Side-chain replacements in a minibinder against ComK

The target was the competence protein ComK from Staphylococcus.

Target sequence: MIPHNSYHLLYIQTLQHSEHKTKCCFSTYDMVLPFPIKKVLIYYFEQHNQSYLQRLKLAKRLLAINKLVPLYISDQVVLFPIKHQRAPLQTYINALTIIGLTSTTNGVIITFENNIQLHVDEPYSLIYKKWQESTLLYHLVQKTMQIY

Starting minibinder: MVDKGILFYLKYLPPISPGVRKELIKLVKEFMTSKDKRKAKRKLNRYLKENGIGIRISLVREDDQ

This is the structural model for those sequences.
């Protein structure tokens, strides 16, 4: 059965050849926005009544990391970056929607729920590590919310 | 949490007239609820383009019709 809910965010990506535009890929549609990716991310946090800076700080503390830090946004969205924030092409991936990773000669194919695929030119070990960190972050934040 | 998507980003656009905003909200709601996603997407994208708004929508796995 194909889910009726078409609003699950899969990934957010800088549009090639235009740093001023961002592609947001959802489970049933893509949206290109006339904003750079950092603004899109901040707006997305605001949509979920969250602070980007506070969620970054929380994840750094909980995971004890300082680079490529995953971001918990909601119970359906935990985004992790695969490029340094100063890189011209940025990609943020929703770890909670990944169902598989496949190594290739030139990187990794990420398979999402609904069988959409994204190819990234990063090592498999990096993507797998970030997926694990994001899953751990999800659990740590969820446990805190359930307690209170 | 409900992801409001397109409607949420309207508030970050440069100011648009109340009439254009009202029609955009209607077209976005039609796109989100329509059984004919392809037709609703075409109407929405056409209106966005006609009004100089730099948002574009594409369907994932659009049927060949």
């Amino acid at each position: 059965m194909i889910p009726h809910n078409s609003y699950h965010l899969l990934y957010i990506q800088t549009l090639q050849h235009s740093e001023h535009k961002t592609k947001c890929c959802f489970s049933t549609y893509d949206m290109v926005l006339p904003f750079p990716i950092k603004k899109v991310l901040i707006y997305y946090f605001e949509q979920h009544n969250q602070s980007y800076l506070q969620r970054l700080k929380l994840a750094k503390r909980l995971l004890a990391i300082n680079k490529l830090v995953p971001l918990y946004i909601s119970d359906q969205v935990v985004l992790f970056p695969i490029k340094h924030q100063r890189a011209p092409l940025q990609t943020y991936i929703n770890a909670l929607t990944i169902i598989g990773l496949t190594s290739t000669t030139n990187g990794v194919i990420i398979t999402f729920e609904n069988n959409i695929q994204l190819h990234v030119d990063e090592p498999y070990s990096l993507i797998y590590k970030k997926w694990q960190e994001s899953t751990l972050l999800y659990h740590l934040v969820q446990k805190t919310m359930q307690i209170y | 949490m409900v992801d409001k998507g397109i409607l949420f980003y309207l508030k970050y656009l440069p100011p648009i007239s109340p009439g254009v905003r009202k029609e955009l909200i209607k077209l976005v709601k039609e796109f989100m609820t329509s059984k004919d996603k392809r037709k609703a997407k075409r109407k929405l994208n056409r209106y966005l383009k006609e009004n100089g708004i730099g948002i574009r929508i594409s369907l994932v796995r659009e049927d060949d019709q």

All structures and binding outcomes here were computed, not measured.

The first variant carried the binder replacements Y12->D and G54->R. In the first helix, Y12 lay against target F35 and Y43 and hydrogen-bonded to E46, while loop residue G54 only grazed target V32, L33 and P34. Put simply, the pair was predicted to make the binder stick less tightly, and the starting design remained the parent. R54 reached target P34, but D12 kept only Y43. A short, charged aspartate was probably a poor substitute for a ring beside aromatic residues and a glutamate.

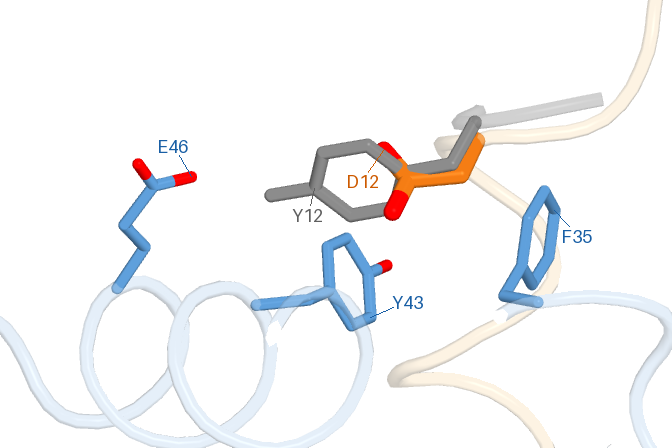
Y12->D beside target F35, Y43 and E46, with the old side chain gray, the new one orange and target residues blue. The close-ups each come from a single predicted structure, whose polar contacts are dashed; the text goes by what most predictions agree on, which may be fewer bonds.

Next came V28->A and V60->P. Binder V28 had no steady target contact, whereas V60, in a loop, touched target T28, Y29 and I116 and made a backbone hydrogen bond to T28. Predicted affinity improved, and both replacements were kept. P60 held the same neighbors without the hydrogen bond, and A28 stayed out of contact. Proline may have stiffened the loop usefully, though its effect was not isolated.

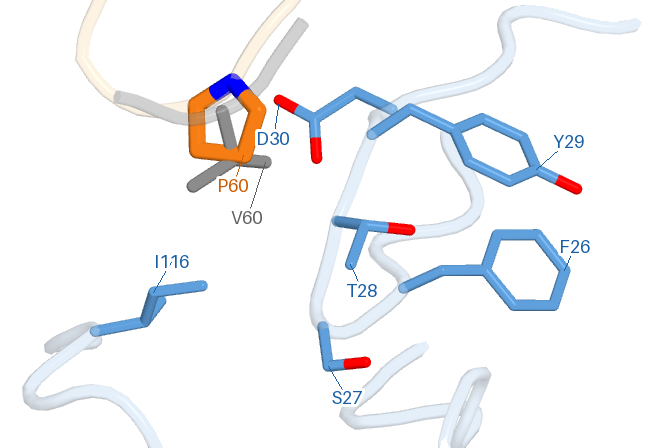
V60->P near target T28, Y29 and I116.

Y9->F and S58->T altered a binder ring lying among target M31, L33, F35 and Y43, and a strand residue paired through its backbone with target D30. With both in the sequence, modelled affinity was about unchanged, and the parent stayed. F9 added target V40 and Y44, and T58 kept the pairing. The wider contact brought no evident net benefit.

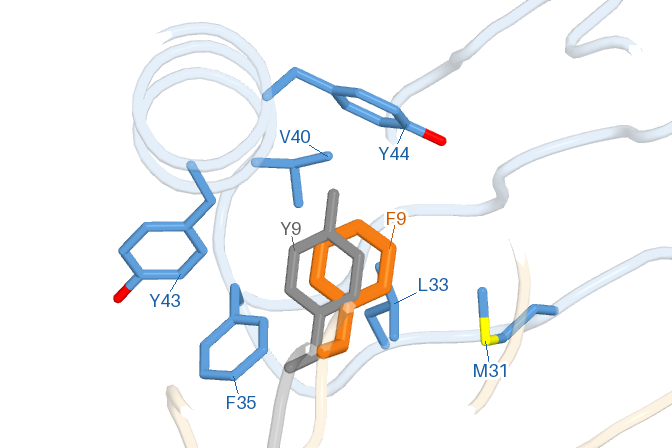
Y9->F among target M31, L33, F35, V40, Y43 and Y44.

Y9->F was then combined with G5->P, at a first-helix glycine that scarcely reached target Y29 and M31. This variant was predicted to be the stronger binder and became the parent. P5 met target F26, F9 again added V40 and Y44, and binder Y12 gained a hydrogen bond to target Q47. The earlier tie suggested that a side chain at position 5 helped, alone or together with F9.

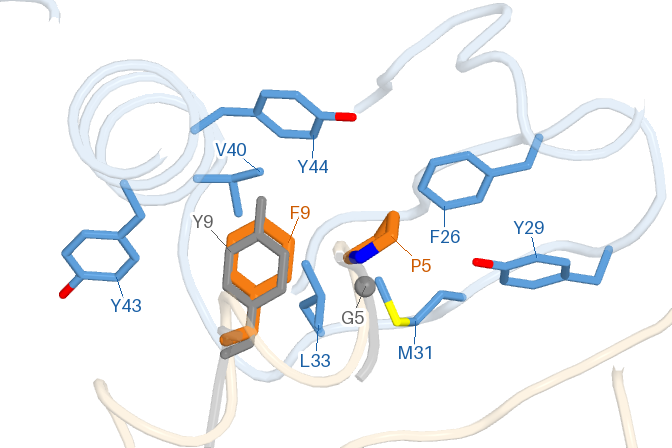
Y9->F and G5->P with target F26, M31, L33, V40 and Y44.

F9->Y and P60->I changed the ring seated in the target's hydrophobic patch around L33 and V40, and the proline beside target T28, Y29 and I116. The pair was notable for impairing predicted binding, and was dropped. Y9 hydrogen-bonded to the backbone of target V40 but lost F35 and Y44, while I60 restored the backbone bond to target T28. These bonds apparently did not repay the loss of aromatic packing or loop stiffness.

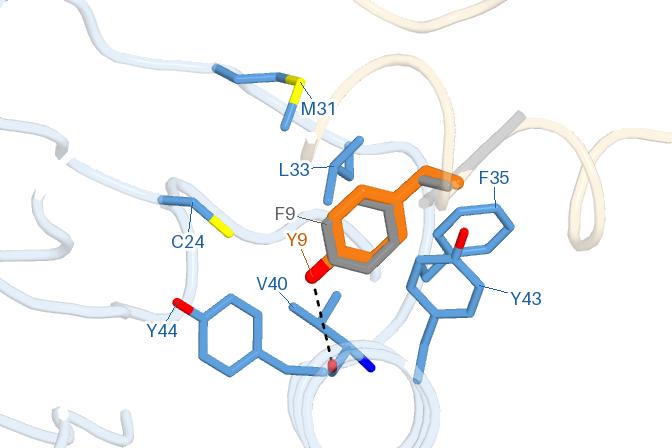
F9->Y with target L33, F35, V40, Y43 and Y44.

F9->W enlarged the same ring, alongside M32->Q at a second-helix residue touching target Y7 and Y29. Against the parent, computed binding was a tie, and neither replacement was kept. W9 retained all of the phenylalanine's partners except target M31, and Q32 made no lasting contact. The patch seemed to accept a larger ring and binder M32 seemed dispensable, unless opposing effects cancelled.

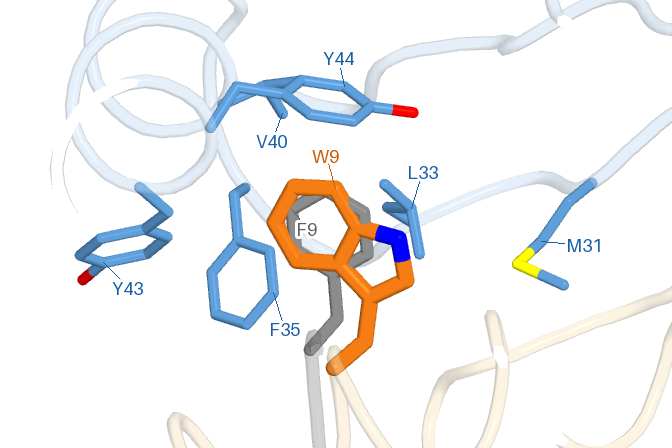
F9->W with target M31, L33, F35, V40, Y43 and Y44.

G54->P and S58->A replaced the binder glycine skimming target V32, L33 and P34 and the serine paired with target D30. In short, the binder was expected to hold more tightly, and both were carried forward. P54 rested against target P34, and A58 preserved the backbone bond, which needs no particular side chain. Proline plausibly supplied nonpolar contact and steadied the approach to the strand, although alanine may have contributed.

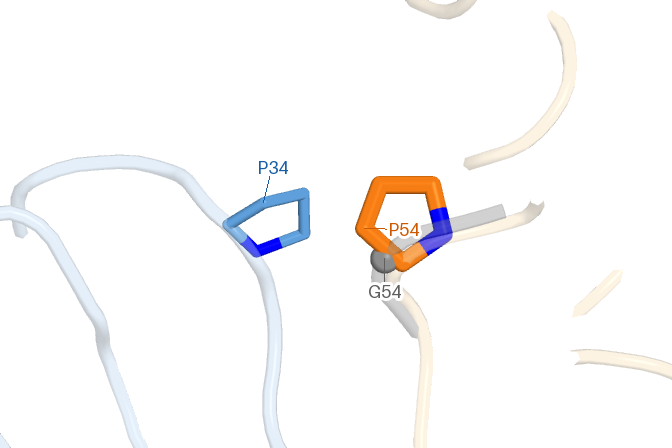
G54->P beside target P34.

The next variant carried F8->D and R56->K. Binder F8 lay along Y43, Y44 and Q47 of the target helix, and R56 shared a backbone hydrogen bond with target V32. Predicted affinity was reduced, so the parent stood. K56 kept its bond, but D8 touched only Q47. Removing the ring from two tyrosines was the likelier cost.

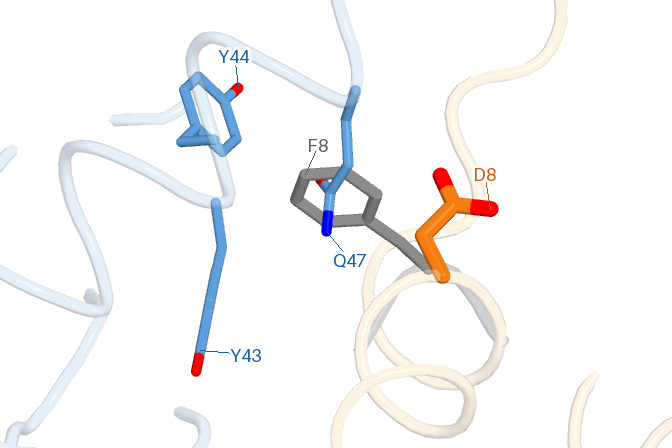
F8->D with target Y43, Y44 and Q47.

R56->K appeared again with D64->I, at a binder tail residue lacking any regular target partner. Once these were in place, computed affinity was essentially the same, and neither was adopted. K56 still paired with target V32, and I64 reached target K23, D30 and V32 without apparent reward. The tie pointed further toward D8 as the previous variant's problem.

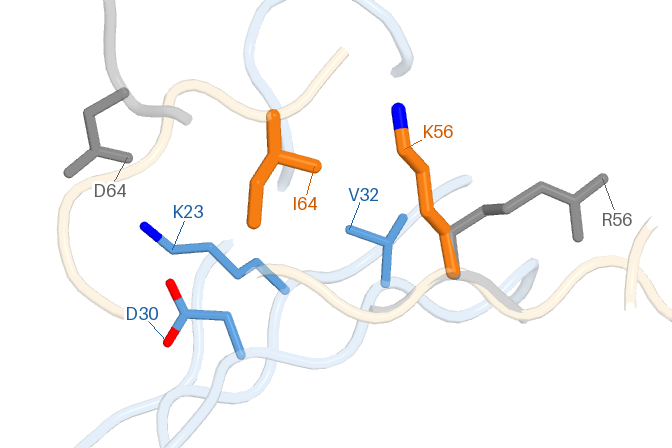
R56->K and D64->I with target K23, D30 and V32.

I55->D and P60->A changed the loops flanking the binder's strand, where I55 covered target M31 and L33 and P60 met target T28 and Y29. This variant was predicted to be a far weaker binder than its parent and was discarded. It could not be placed reliably on the target, so its contacts were unknown. Forcing a charge against hydrophobic side chains was a plausible cause, perhaps compounded by losing the proline.

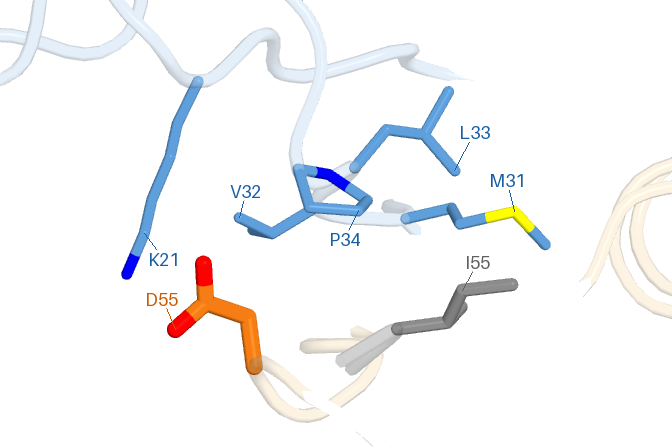
I55->D, laid onto the parent's pose, near target M31, V32 and L33.

F31->H and R56->Q replaced a second-helix ring touching target Y29 and the arginine paired with target V32. The combination deserved attention because it severely impaired modelled binding, and it was not retained. Both contacts survived, leaving the loss unexplained. The more polar histidine may have weakened packing at the interface or within the binder, but glutamine could not be excluded.

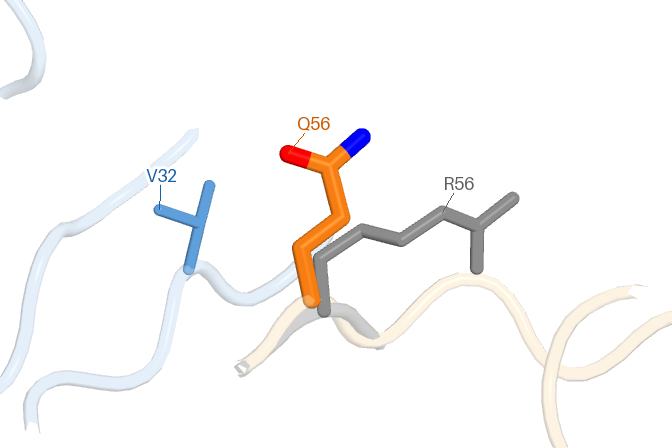
R56->Q beside target V32.

P5->E and A58->S exchanged the proline against target F26, Y29 and M31 and restored serine opposite target D30. In predicted binding, the advantage went to the variant, which became the parent. E5 kept F26 and M31 and hydrogen-bonded to target Y44, S58 maintained the backbone pairing, and binder M1 met target Y7. Glutamate probably suited the site because its methylenes could pack while its carboxylate reached the tyrosine hydroxyl, though the two replacements were not separated.

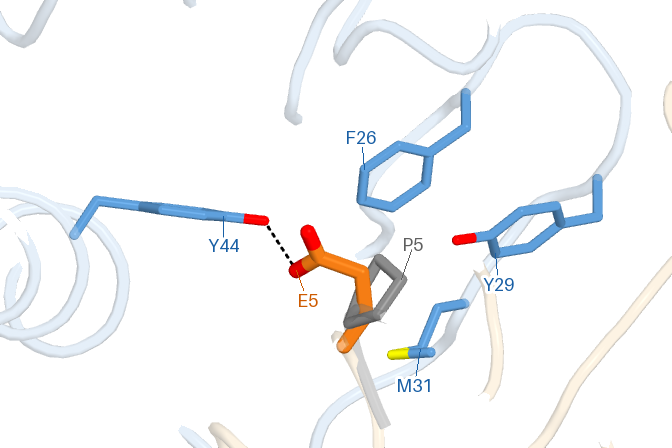
P5->E with target F26, Y29, M31 and Y44.

M1->I and F31->E involved binder residues touching target Y7 and Y29, respectively. Put simply, they made the predicted grip far looser, and both were rejected. I1 still met Y7, whereas E31 lost steady contact with the target. Together with the histidine variant, this suggested that binder position 31 needed a nonpolar side chain.

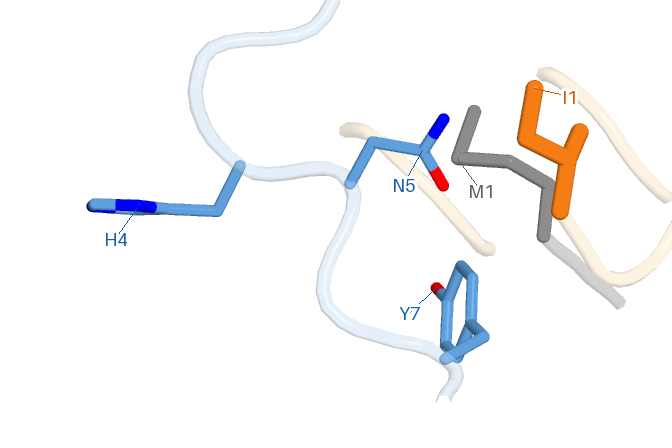
M1->I near target H4, N5 and Y7.

Y12->M and E62->R replaced the binder tyrosine engaging target F35, Y43 and E46, and a loop residue with no consistent contact. Expected affinity fell, leaving the parent in place. R62 remained free of the target, while M12 touched target F35, K39 and Y43 but made no bond to E46. The bond from binder E5 to target Y44 also disappeared. As with aspartate, the tyrosine's combination of ring and hydroxyl was probably missed.

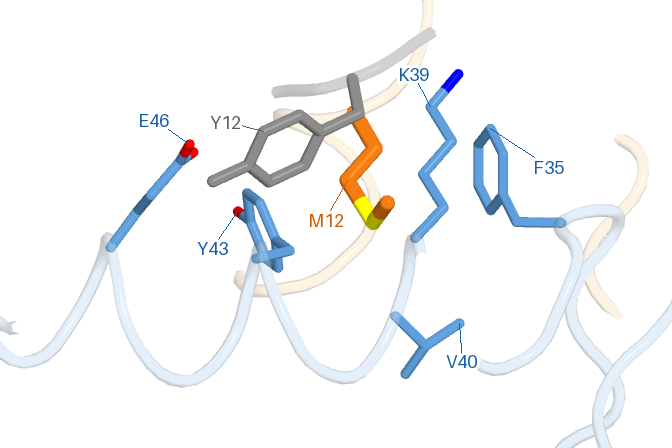
Y12->M with target F35, K39, Y43 and E46.

E5->P and F9->M changed the glutamate bonded to target Y44 and the ring contacting target L33, F35, V40, Y43 and Y44. With both present, predicted affinity was much lower, and the variant was set aside. P5 touched target F26 and M31 without the hydrogen bond, and M9 retained only L33 and Y43. Since earlier parents had accommodated P5, losing the aromatic ring was probably the larger penalty.

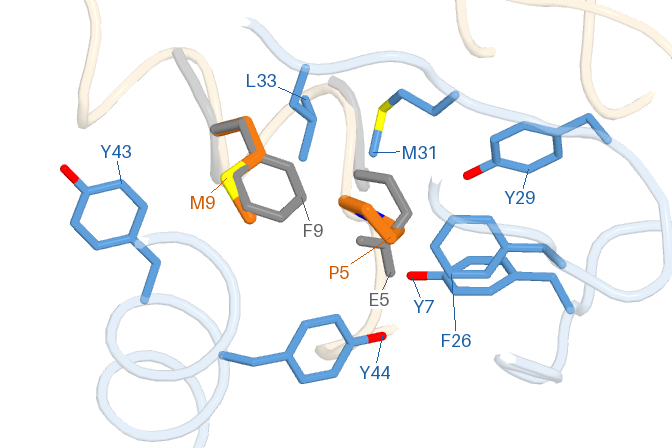
F9->M and E5->P with target F26, M31, L33, Y43 and Y44.

F8->Y and P60->L added a hydroxyl to the ring along target Y43, Y44 and Q47 and replaced the proline at target T28 and Y29. Compared with its parent, the variant was modelled as the weaker binder and was not kept. Y8 hydrogen-bonded to the target backbone at Y43 and Q47, but binder positions 5, 8 and 9 all lost their contacts with Y44. L60 shifted to target C25, S27, D30 and I116. Either rearrangement could have outweighed the new bonds.

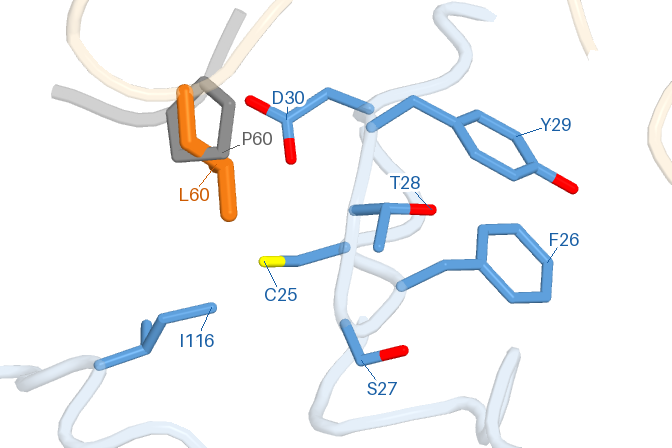
P60->L with target C25, S27, T28, Y29, D30 and I116.

The best design was therefore the parent produced by P5->E and A58->S. It differed from the start by G5->E, Y9->F, V28->A, G54->P and V60->P, and was predicted to bind far better, with a confidently modelled interface.

Final sequence: MVDKEILFFLKYLPPISPGVRKELIKLAKEFMTSKDKRKAKRKLNRYLKENGIPIRISLPREDDQ

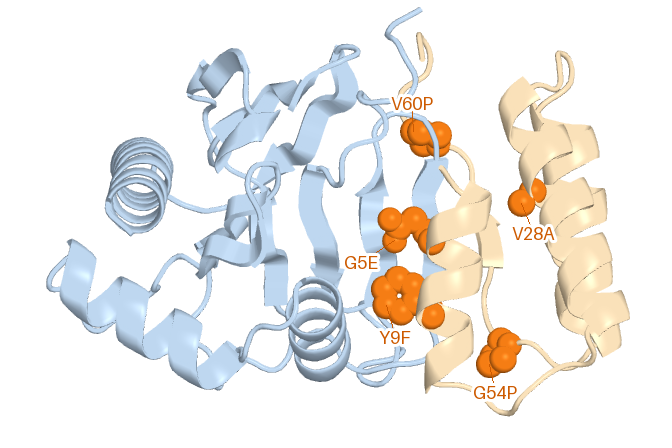
The final complex, with the target pale blue, the binder pale orange and side chains that differ from the start as orange spheres.

The predictions favored an aromatic face on the binder's first helix: F8 along the target helix, F9 in the patch formed by target L33, F35, V40, Y43 and Y44, and Y12 packing against target F35 and Y43 while bonding to E46. Binder position 5 did best with a side chain able both to pack and to accept a hydrogen bond from target Y44. Nonpolar F31, I55 and I57 on the binder covered target Y29, M31 and L33. Binder positions 56 and 58 paired with target V32 and D30 through the backbone and appeared to tolerate conservative changes, and the favored designs flanked this strand with prolines at 54 and 60.

Because replacements came in pairs, these preferences remained inferences. The predictions argued against removing the rings at binder positions 8, 9 and 12, placing polar or charged residues at 31 or 55, replacing P60, and giving up established packing for extra hydrogen bonds.